# A nanobody against the helical face of a PucR-family protein

A glycine sits in the middle of this binding site. With no side chain, it leaves the helix backbone exposed, right beside a proline. Acidic residues and hydrophobic side chains lie nearby. The target is a PucR C-terminal helix-turn-helix domain-containing protein from Selenomonas ruminantium, and the binder is a nanobody.

Target: MSLGRFHHPENGITCYEDLGVLKLLSHIRIEELDDFVQETLGPLVAYDDANKTDYLRTLEIYFQENESLPKAAERMFIHANTLRNRLKKIQDVLGVDLNRADRRVRFYVACQALRIIQHP

Starting binder: QVQLVESGGGLVQAGGTLKLSCAASGSISRFKQLAWYRQAPGKQRELVASILSDGITVYADSVKGRFTISKDNAENTLYLRMNSLKPEDTAVYYCKAARSMPRPGLDYWGQGTQVTVSS

The two are predicted to dock like this:
């Protein structure tokens, strides 16, 4: 299984979309991935550093669970209301409405780019 | 290749104001993040305020509304204006310039300036 190292079908993650995005991003220079991640997630990275939160990780898990509040909350061992409040704060910090599909795609791709930067 | 030098620290009464400056030996316009950190005795260094290359500012919740970060690209200087100072703001304040926020090890630090807030 050459394409399965990042995702497992039993986790509910969309394997083809994730693998295709990761494949495209893997051909991009790391400096360009850094720039994209900084422009997209920079405010959240800084917020987590300043306030000792892990909201960036929260956003990553939310996307990994196909934006399912119940599944992401269960995986994080928190109540769904807690996750909902974290997502509201994340949107506030990023200045974005994650209910818009064009915004979700940008932030999803930024999370994938971050995984490549962390696992070069 | 960039040296950062902080100034403007000192002793101030609670409720007072200080303005910190961080002079850079070269252009600050290429950095993705400019930031102020602080470290109190026996504590870990913590981010106080950050200004990103697109102008977005981020603050620790403990200082939001009291501190203002700003920069002057022409003077290659980063500032922190601190209002309504409290004894718990007592710390050494460090200036940081980072070329990448996601990857560590691409940043420059100043030597620090002491801020002491007396009650």
């Amino acid at each position: 299984m050459s394409l399965g190292r990042f995702h497992h079908p039993e986790n509910g993650i969309t394997c083809y979309e994730d693998l295709g995005v990761l494949k495209l991003l893997s051909h991009i220079r790391i400096e360009e991935l850094d720039d994209f991640v900084q422009e997209t997630l920079g405010p959240l990275v800084a917020y987590d550093d300043a306030n000792k939160t892990d909201y960036l990780r929260t956003l990553e898990i939310y996307f990994q669970e196909n934006e399912s509040l119940p599944k992401a909350a269960e995986r994080m061992f928190i109540h769904a209301n807690t996750l909902r409040n974290r997502l509201k704060k994340i949107q506030d910090v990023l200045g974005v409405d994650l209910n818009r599909a064009d915004r979700r795609v940008r932030f999803y791709v930024a999370c994938q780019a971050l995984r490549i930067i962390q696992h070069p | 290749q960039v040296q950062l030098v902080e100034s403007g620290g000192g002793l101030v009464q609670a409720g007072g104001t200080l303005k910190l400056s961080c002079a850079a030996s070269g252009s600050i316009s290429r950095f993705k993040q400019l930031a102020w950190y602080r470290q109190a005795p026996g504590k870990q260094r913590e981010l106080v305020a950050s200004i990103l290359s697109d102008g977005i500012t981020v603050y620790a919740d403990s200082v939001k509304g009291r501190f203002t970060i700003s920069k002057d690209n022409a003077e290659n200087t980063l500032y922190l204006r601190m209002n309504s100072l409290k004894p718990e703001d007592t710390a050494v304040y460090y200036c940081k310039a980072a070329r990448s926020m996601p990857r560590p090890g691409l940043d420059y630090w100043g030597q620090g300036t002491q801020v002491t807030v007396s009650s």

Nothing here is measured in a lab: every structure and every outcome is computed. Numbering runs sequentially along each chain rather than following an antibody scheme.

At the start, the binder's CDR2 loop covers target G42, P43, A46 and Y47, while CDR3 reaches toward target D34, V37 and I117. Binder K32, in CDR1, pairs with target D35, and the framework meets target D49, A50 and N51. Every swap is made in the binder, and each design is compared with the best so far, called the working design.

## CDR2 and the middle of CDR3

Binder L52, in CDR2, lies against target G42 and P43. What does L52->F do?

Prediction: The effect is positive, and F52 joins the working design. The ring keeps both contacts and adds target A46, while binder K32 shifts its salt bridge from target D35 to E39. A flat ring plausibly suits a surface made of such small residues.

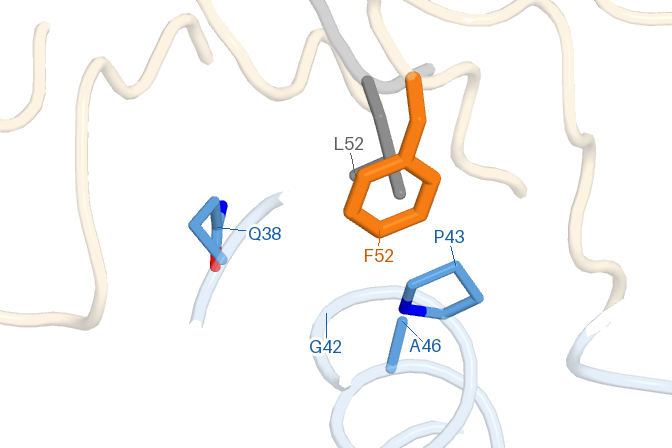
L52->F near target G42, P43 and A46, with the old side chain gray, the new one orange and target residues blue, as in all the close-ups. Throughout, dashed lines are the polar contacts of just the one model drawn; some don't hold up in repeat predictions, and the text doesn't count them.

Binder I56, also in CDR2, touches target P43. How does the smaller, more polar I56->T fare?

Prediction: The swap is neutral, so I56 stays. Threonine still meets P43, suggesting that a shorter branched side chain can serve here.

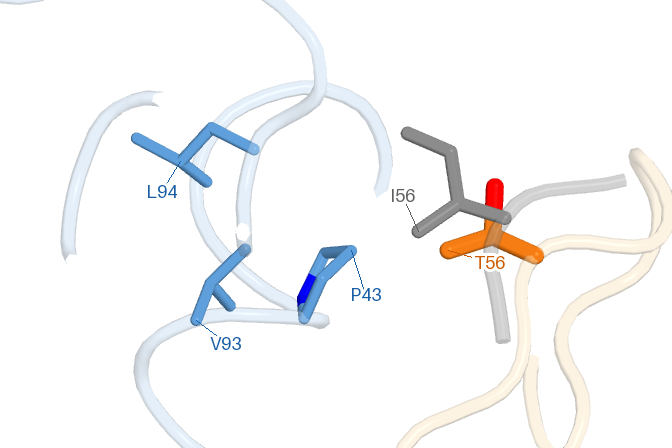
I56->T near target P43, V93 and L94.

Binder F52 covers target G42, P43 and A46, and S100 in CDR3 rests against target D34. What follows from F52->V/S100->T?

Prediction: The pair is deleterious and is dropped. V52 retains only P43, while T100 still touches D34. Reduced coverage or the added methyl group could be responsible; this design cannot separate them.

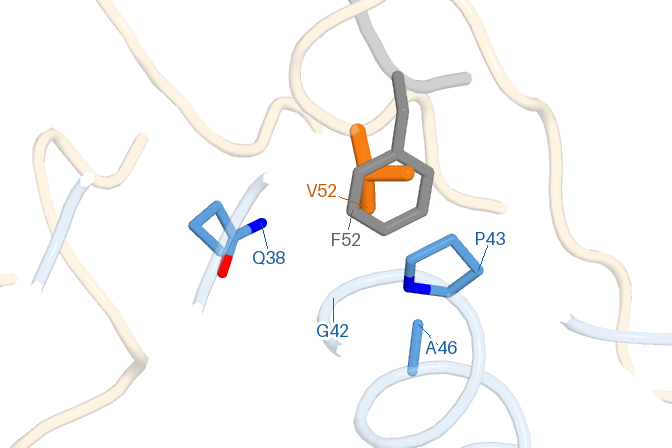
F52->V near target Q38, G42, P43 and A46.

Binder S100 and R103 both meet target D34, the arginine through a salt bridge. What happens with S100->A/R103->W?

Prediction: The effect is strongly negative, and the binder has no reliable placement, so new contacts cannot be read. Both swaps remove polar partners for the aspartate, a possible cause that cannot be assigned to either alone.

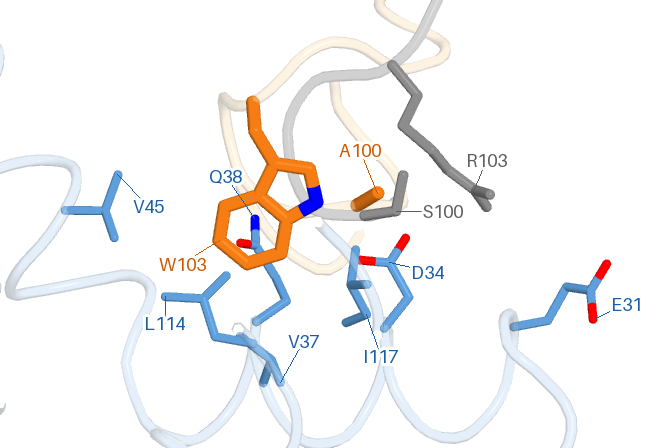
S100->A/R103->W, overlaid on the working design's pose, near target D34, V37 and I117.

Binder F52 and I56 share the surface of target P43. What about F52->L/I56->N?

Prediction: This design is strongly deleterious, and its position on the target is uncertain. Trimming one hydrophobic side chain and making the other polar may leave too little to cover the proline.

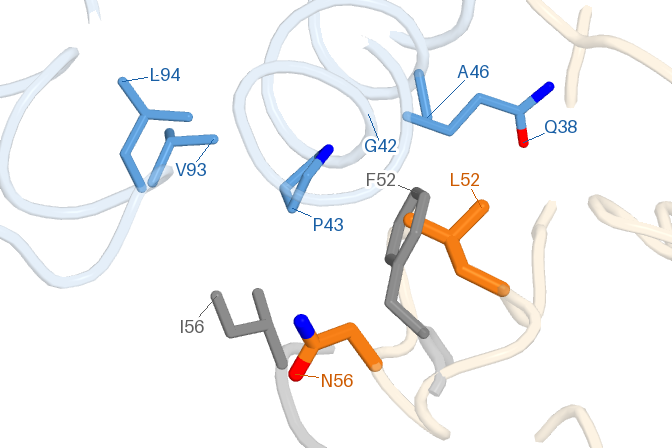
F52->L/I56->N near target G42, P43 and A46.

## CDR3 between the aspartate and the hydrophobic patch

In the working design, which carries only L52->F, binder P102 has no consistent contact with the target. What does P102->L bring?

Prediction: The effect is strongly positive, and L102 is carried forward. Leucine nestles against target V37, Q38, L114 and I117. The backbones of binder R99 and M101 gain hydrogen bonds to Q38, and binder K32 regains target D35. Leucine probably fills a hydrophobic patch, and losing the proline ring may also let the loop settle.

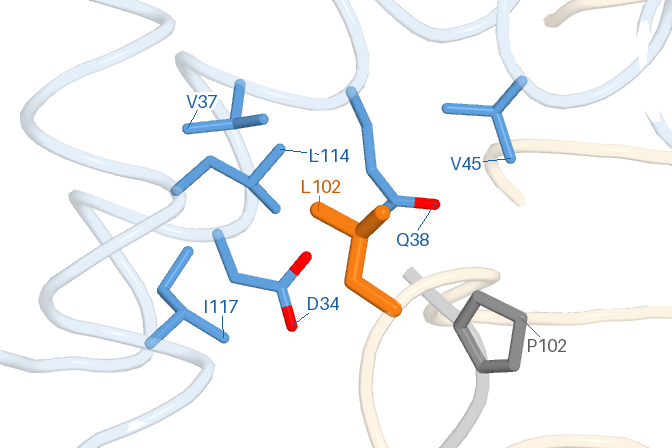
P102->L near target V37, Q38, L114 and I117.

Binder S100 now hydrogen-bonds to target D34. How does S100->E fare?

Prediction: It is strongly deleterious. The glutamate puts a negative charge beside D34, and binder L102 and R103 lose some packing. Repulsion and crowding probably both replace a favorable bond.

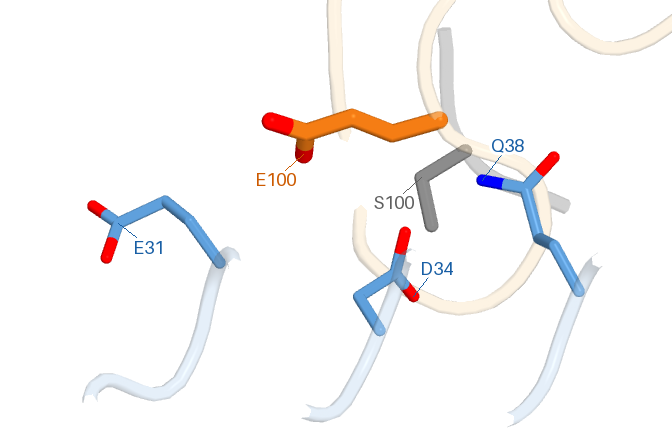
S100->E near target E31, D34 and Q38.

Binder F52 spans target G42, P43 and A46, while L102 sits among target V37, Q38, L114 and I117. What is the effect of F52->L/L102->W?

Prediction: Negative, so neither swap is kept. Tryptophan adds target G42 and V45 to the leucine's contacts, but L52 gives up A46. Binder K32 also loses its salt bridge to target E39, and binder R99 its bond to Q38. The large ring may displace its neighbors, though undoing the earlier gain at position 52 could explain the loss too.

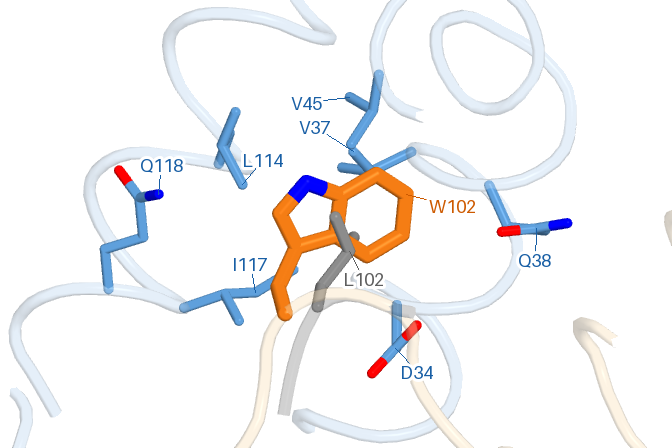
L102->W near target V37, V45, L114 and I117.

## CDR2 and the acidic edge

The ring of binder F52 lies over target G42, P43 and A46. What does adding a hydroxyl, F52->Y, do?

Prediction: The effect is strongly negative. Tyrosine hydrogen-bonds to the backbone of G42 but leaves A46, and binder R99 and L102 lose contact with target Q38. Accommodating the hydroxyl may shift the ring and disturb CDR3, so a new hydrogen bond need not be a gain.

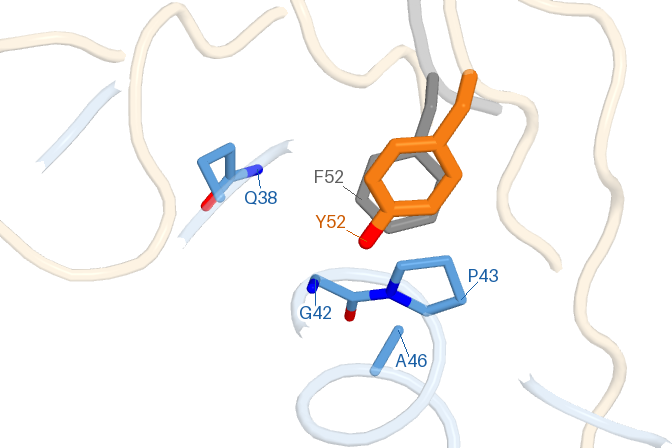
F52->Y near target Q38, G42, P43 and A46.

Binder Y59, at the end of CDR2, only grazes target A50 and N51. Does Y59->N matter?

Prediction: The swap is neutral and is not kept. Asparagine just brushes N51, consistent with a side chain at the margin of the interface.

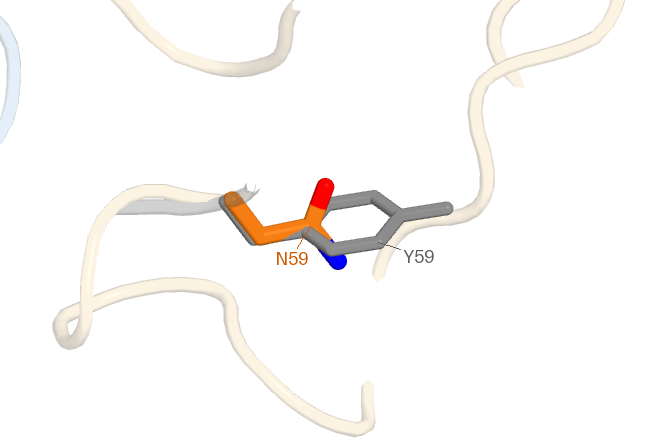
Y59->N, with no target residue close enough to draw.

Binder K32 forms salt bridges with target D35 and E39 and touches Q38. Binder R103 pairs with target D34 and lies along I30 and I117. What comes of K32->R/R103->W?

Prediction: The combination is deleterious. R32 keeps D35 and Q38 but loses E39, and W103 makes only glancing contact with D34. Weaker charge pairing along this acidic edge is a likely cause, though the share of each swap is unknown.

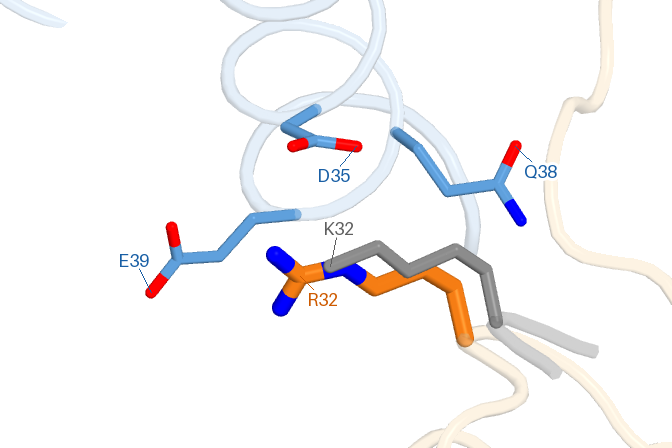
K32->R near target D35, Q38 and E39.

The hydroxyl of binder S100 bonds to target D34. What if it gives way to a hydrophobic side chain, S100->I?

Prediction: The effect is strongly negative. Isoleucine presses against D34 without that bond, binder R103 loses its salt bridge, and binder L102 leaves target L114. New backbone bonds elsewhere do not compensate. Together with the glutamate result, this suggests a position suited to a small hydrogen-bond donor.

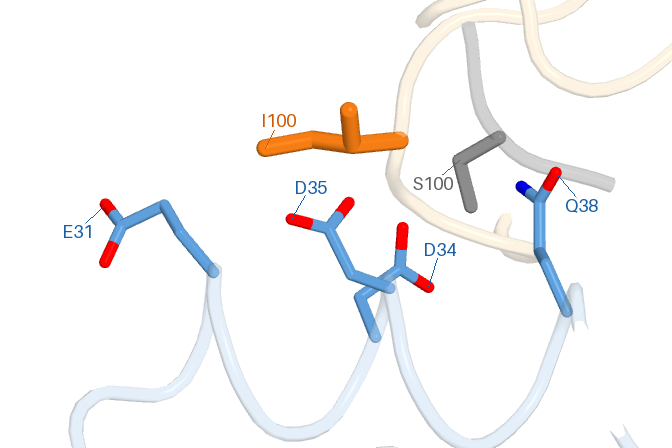
S100->I near target E31, D34, D35 and Q38.

Binder Y59 still makes only faint contact with target A50 and N51. What does a different ring, Y59->H, do?

Prediction: It makes no appreciable difference, and Y59 stays. Histidine skims N51, and binder D61 gains contact with target Y47. The side chain at position 59 appears to contribute little.

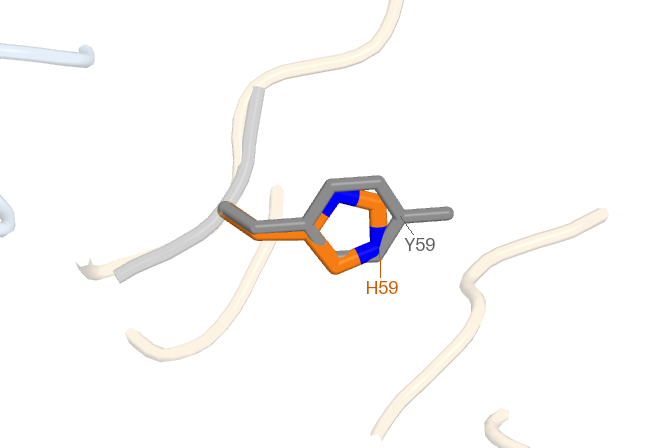
Y59->H, with no target residue close enough to draw.

## The loops around the target's glutamine and glycine

Binder L102 occupies the patch around target V37, L114 and I117, and R103 pairs with target D34. How does L102->Y/R103->N fare?

Prediction: It is deleterious. Y102 moves toward target I30 and D34, keeping I117 but leaving V37, Q38 and L114, while N103 finds no lasting partner. CDR3 also loses its backbone bonds to Q38. Either the shifted packing or the missing salt bridge could account for the result.

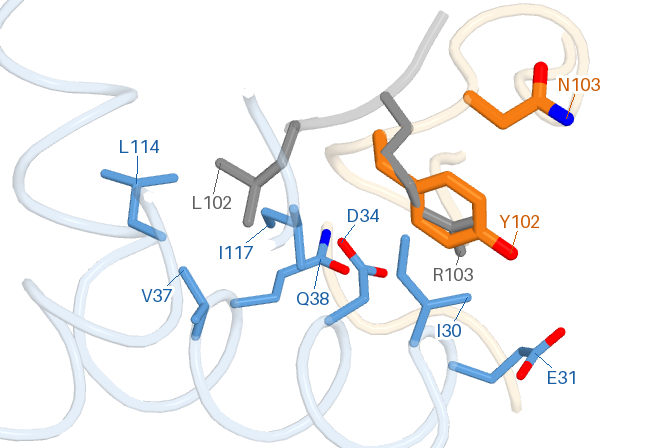
L102->Y/R103->N near target I30, D34, V37 and I117.

Binder M101, in CDR3, stretches over target G42, V45 and A46, and its backbone bonds to target Q38. What does M101->S do?

Prediction: The effect is negative. Serine adds a side-chain hydrogen bond to Q38 but loses those packing contacts, and binder R99 loses its bond to Q38. Serine is probably too short to span this stretch of helix.

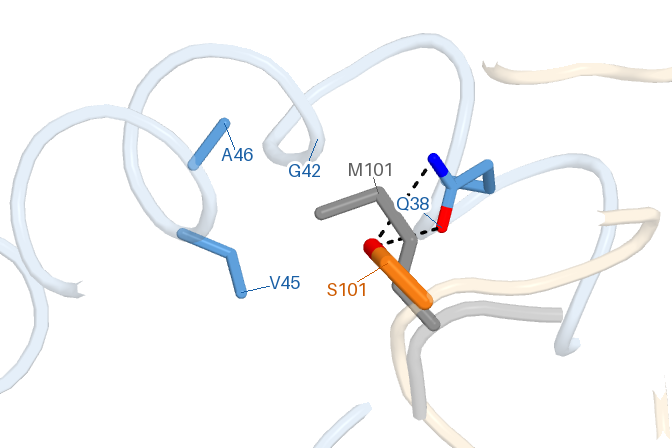
M101->S near target Q38, G42, V45 and A46.

Binder S53, in CDR2, has no regular target partner, while M101 covers target G42, V45 and A46. What about S53->N/M101->Q?

Prediction: The pair is beneficial, and both swaps enter the working design. Q101 touches V45, keeps the backbone bond to target Q38, and adds hydrogen bonds to Q38 and to the backbone of G42 and A46. Glutamine offers roughly methionine's reach with a polar tip suited to exposed backbone. N53 has no regular contact, so Q101 is the likelier contributor, but neither is tested alone.

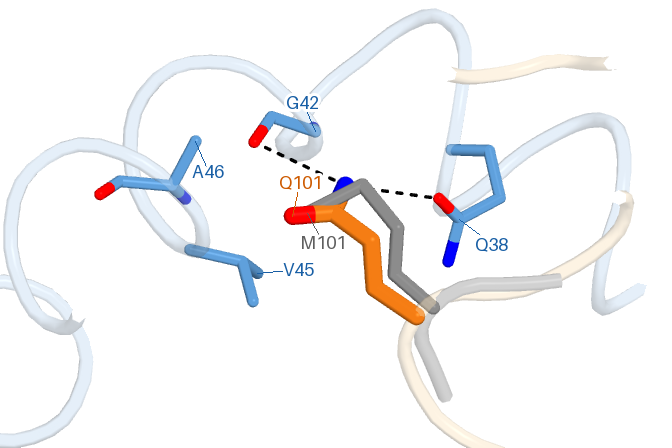
M101->Q near target Q38, G42, V45 and A46.

Binder Q101 now links target Q38, G42 and A46 and touches V45. What happens with Q101->H?

Prediction: It is strongly deleterious. Histidine keeps only the V45 contact. Although polar, its rigid ring probably cannot place donor and acceptor where the flexible amide does.

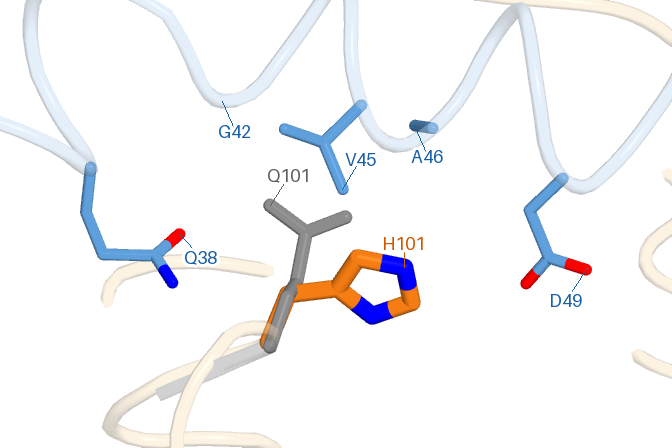
Q101->H near target Q38, G42, V45 and A46.

Binder F52 still covers target G42, P43 and A46, now with N53 beside it. What does F52->V do on its own?

Prediction: The effect is neutral, so F52 stays. Valine keeps G42 and P43, and binder Q101 loses its bond to A46. Meanwhile, binder N53 gains hydrogen bonds to target Q38 and the backbone of E39. These may offset the smaller side chain, suggesting that the ring's value depends on its neighbors.

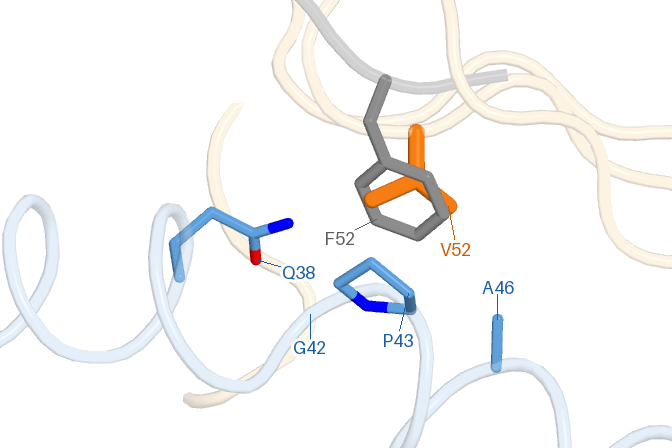
F52->V near target Q38, G42, P43 and A46.

## The whole interface

The best design overall carries L52->F/S53->N/M101->Q/P102->L. Its predicted improvement over the start is large, and its interface is modelled with confidence.

Final binder: QVQLVESGGGLVQAGGTLKLSCAASGSISRFKQLAWYRQAPGKQRELVASIFNDGITVYADSVKGRFTISKDNAENTLYLRMNSLKPEDTAVYYCKAARSQLRPGLDYWGQGTQVTVSS

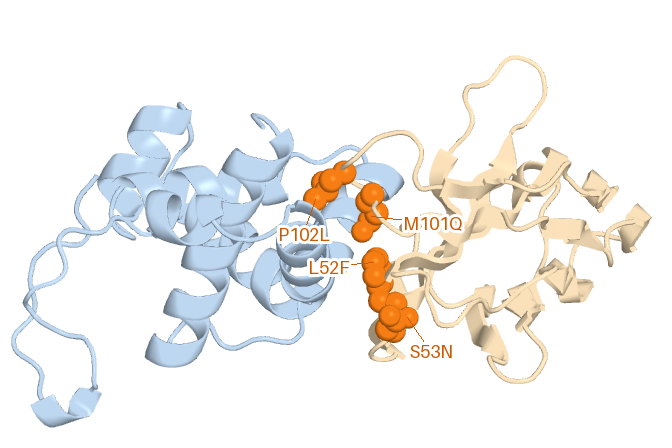
The final complex, with the target pale blue, the binder pale orange and the side chains that differ from the start as orange spheres.

The predictions favor a CDR3 that matches the target residue by residue. At binder position 100, they favor a small serine bonding to target D34, and at 101 a long, flexible side chain, with glutamine reaching target Q38 and the backbone of G42 and A46. Leucine at 102 fills the patch of target V37, V45, L114 and I117. Arginine at 103 pairs with D34, although it is only ever replaced alongside another swap.

Over target G42 and P43, the predictions favor a nonpolar side chain at binder position 52: phenylalanine, or valine once its neighbors can compensate. Binder K32 supplies a positive charge near target D35 and E39. Position 56 tolerates threonine, and 59 accepts asparagine or histidine.

They disfavor glutamate or isoleucine at binder position 100, serine or histidine at 101, and tyrosine at 52. Large aromatic side chains at 102 or 103 also appear only in poorer designs, though always with a second swap that may share the blame.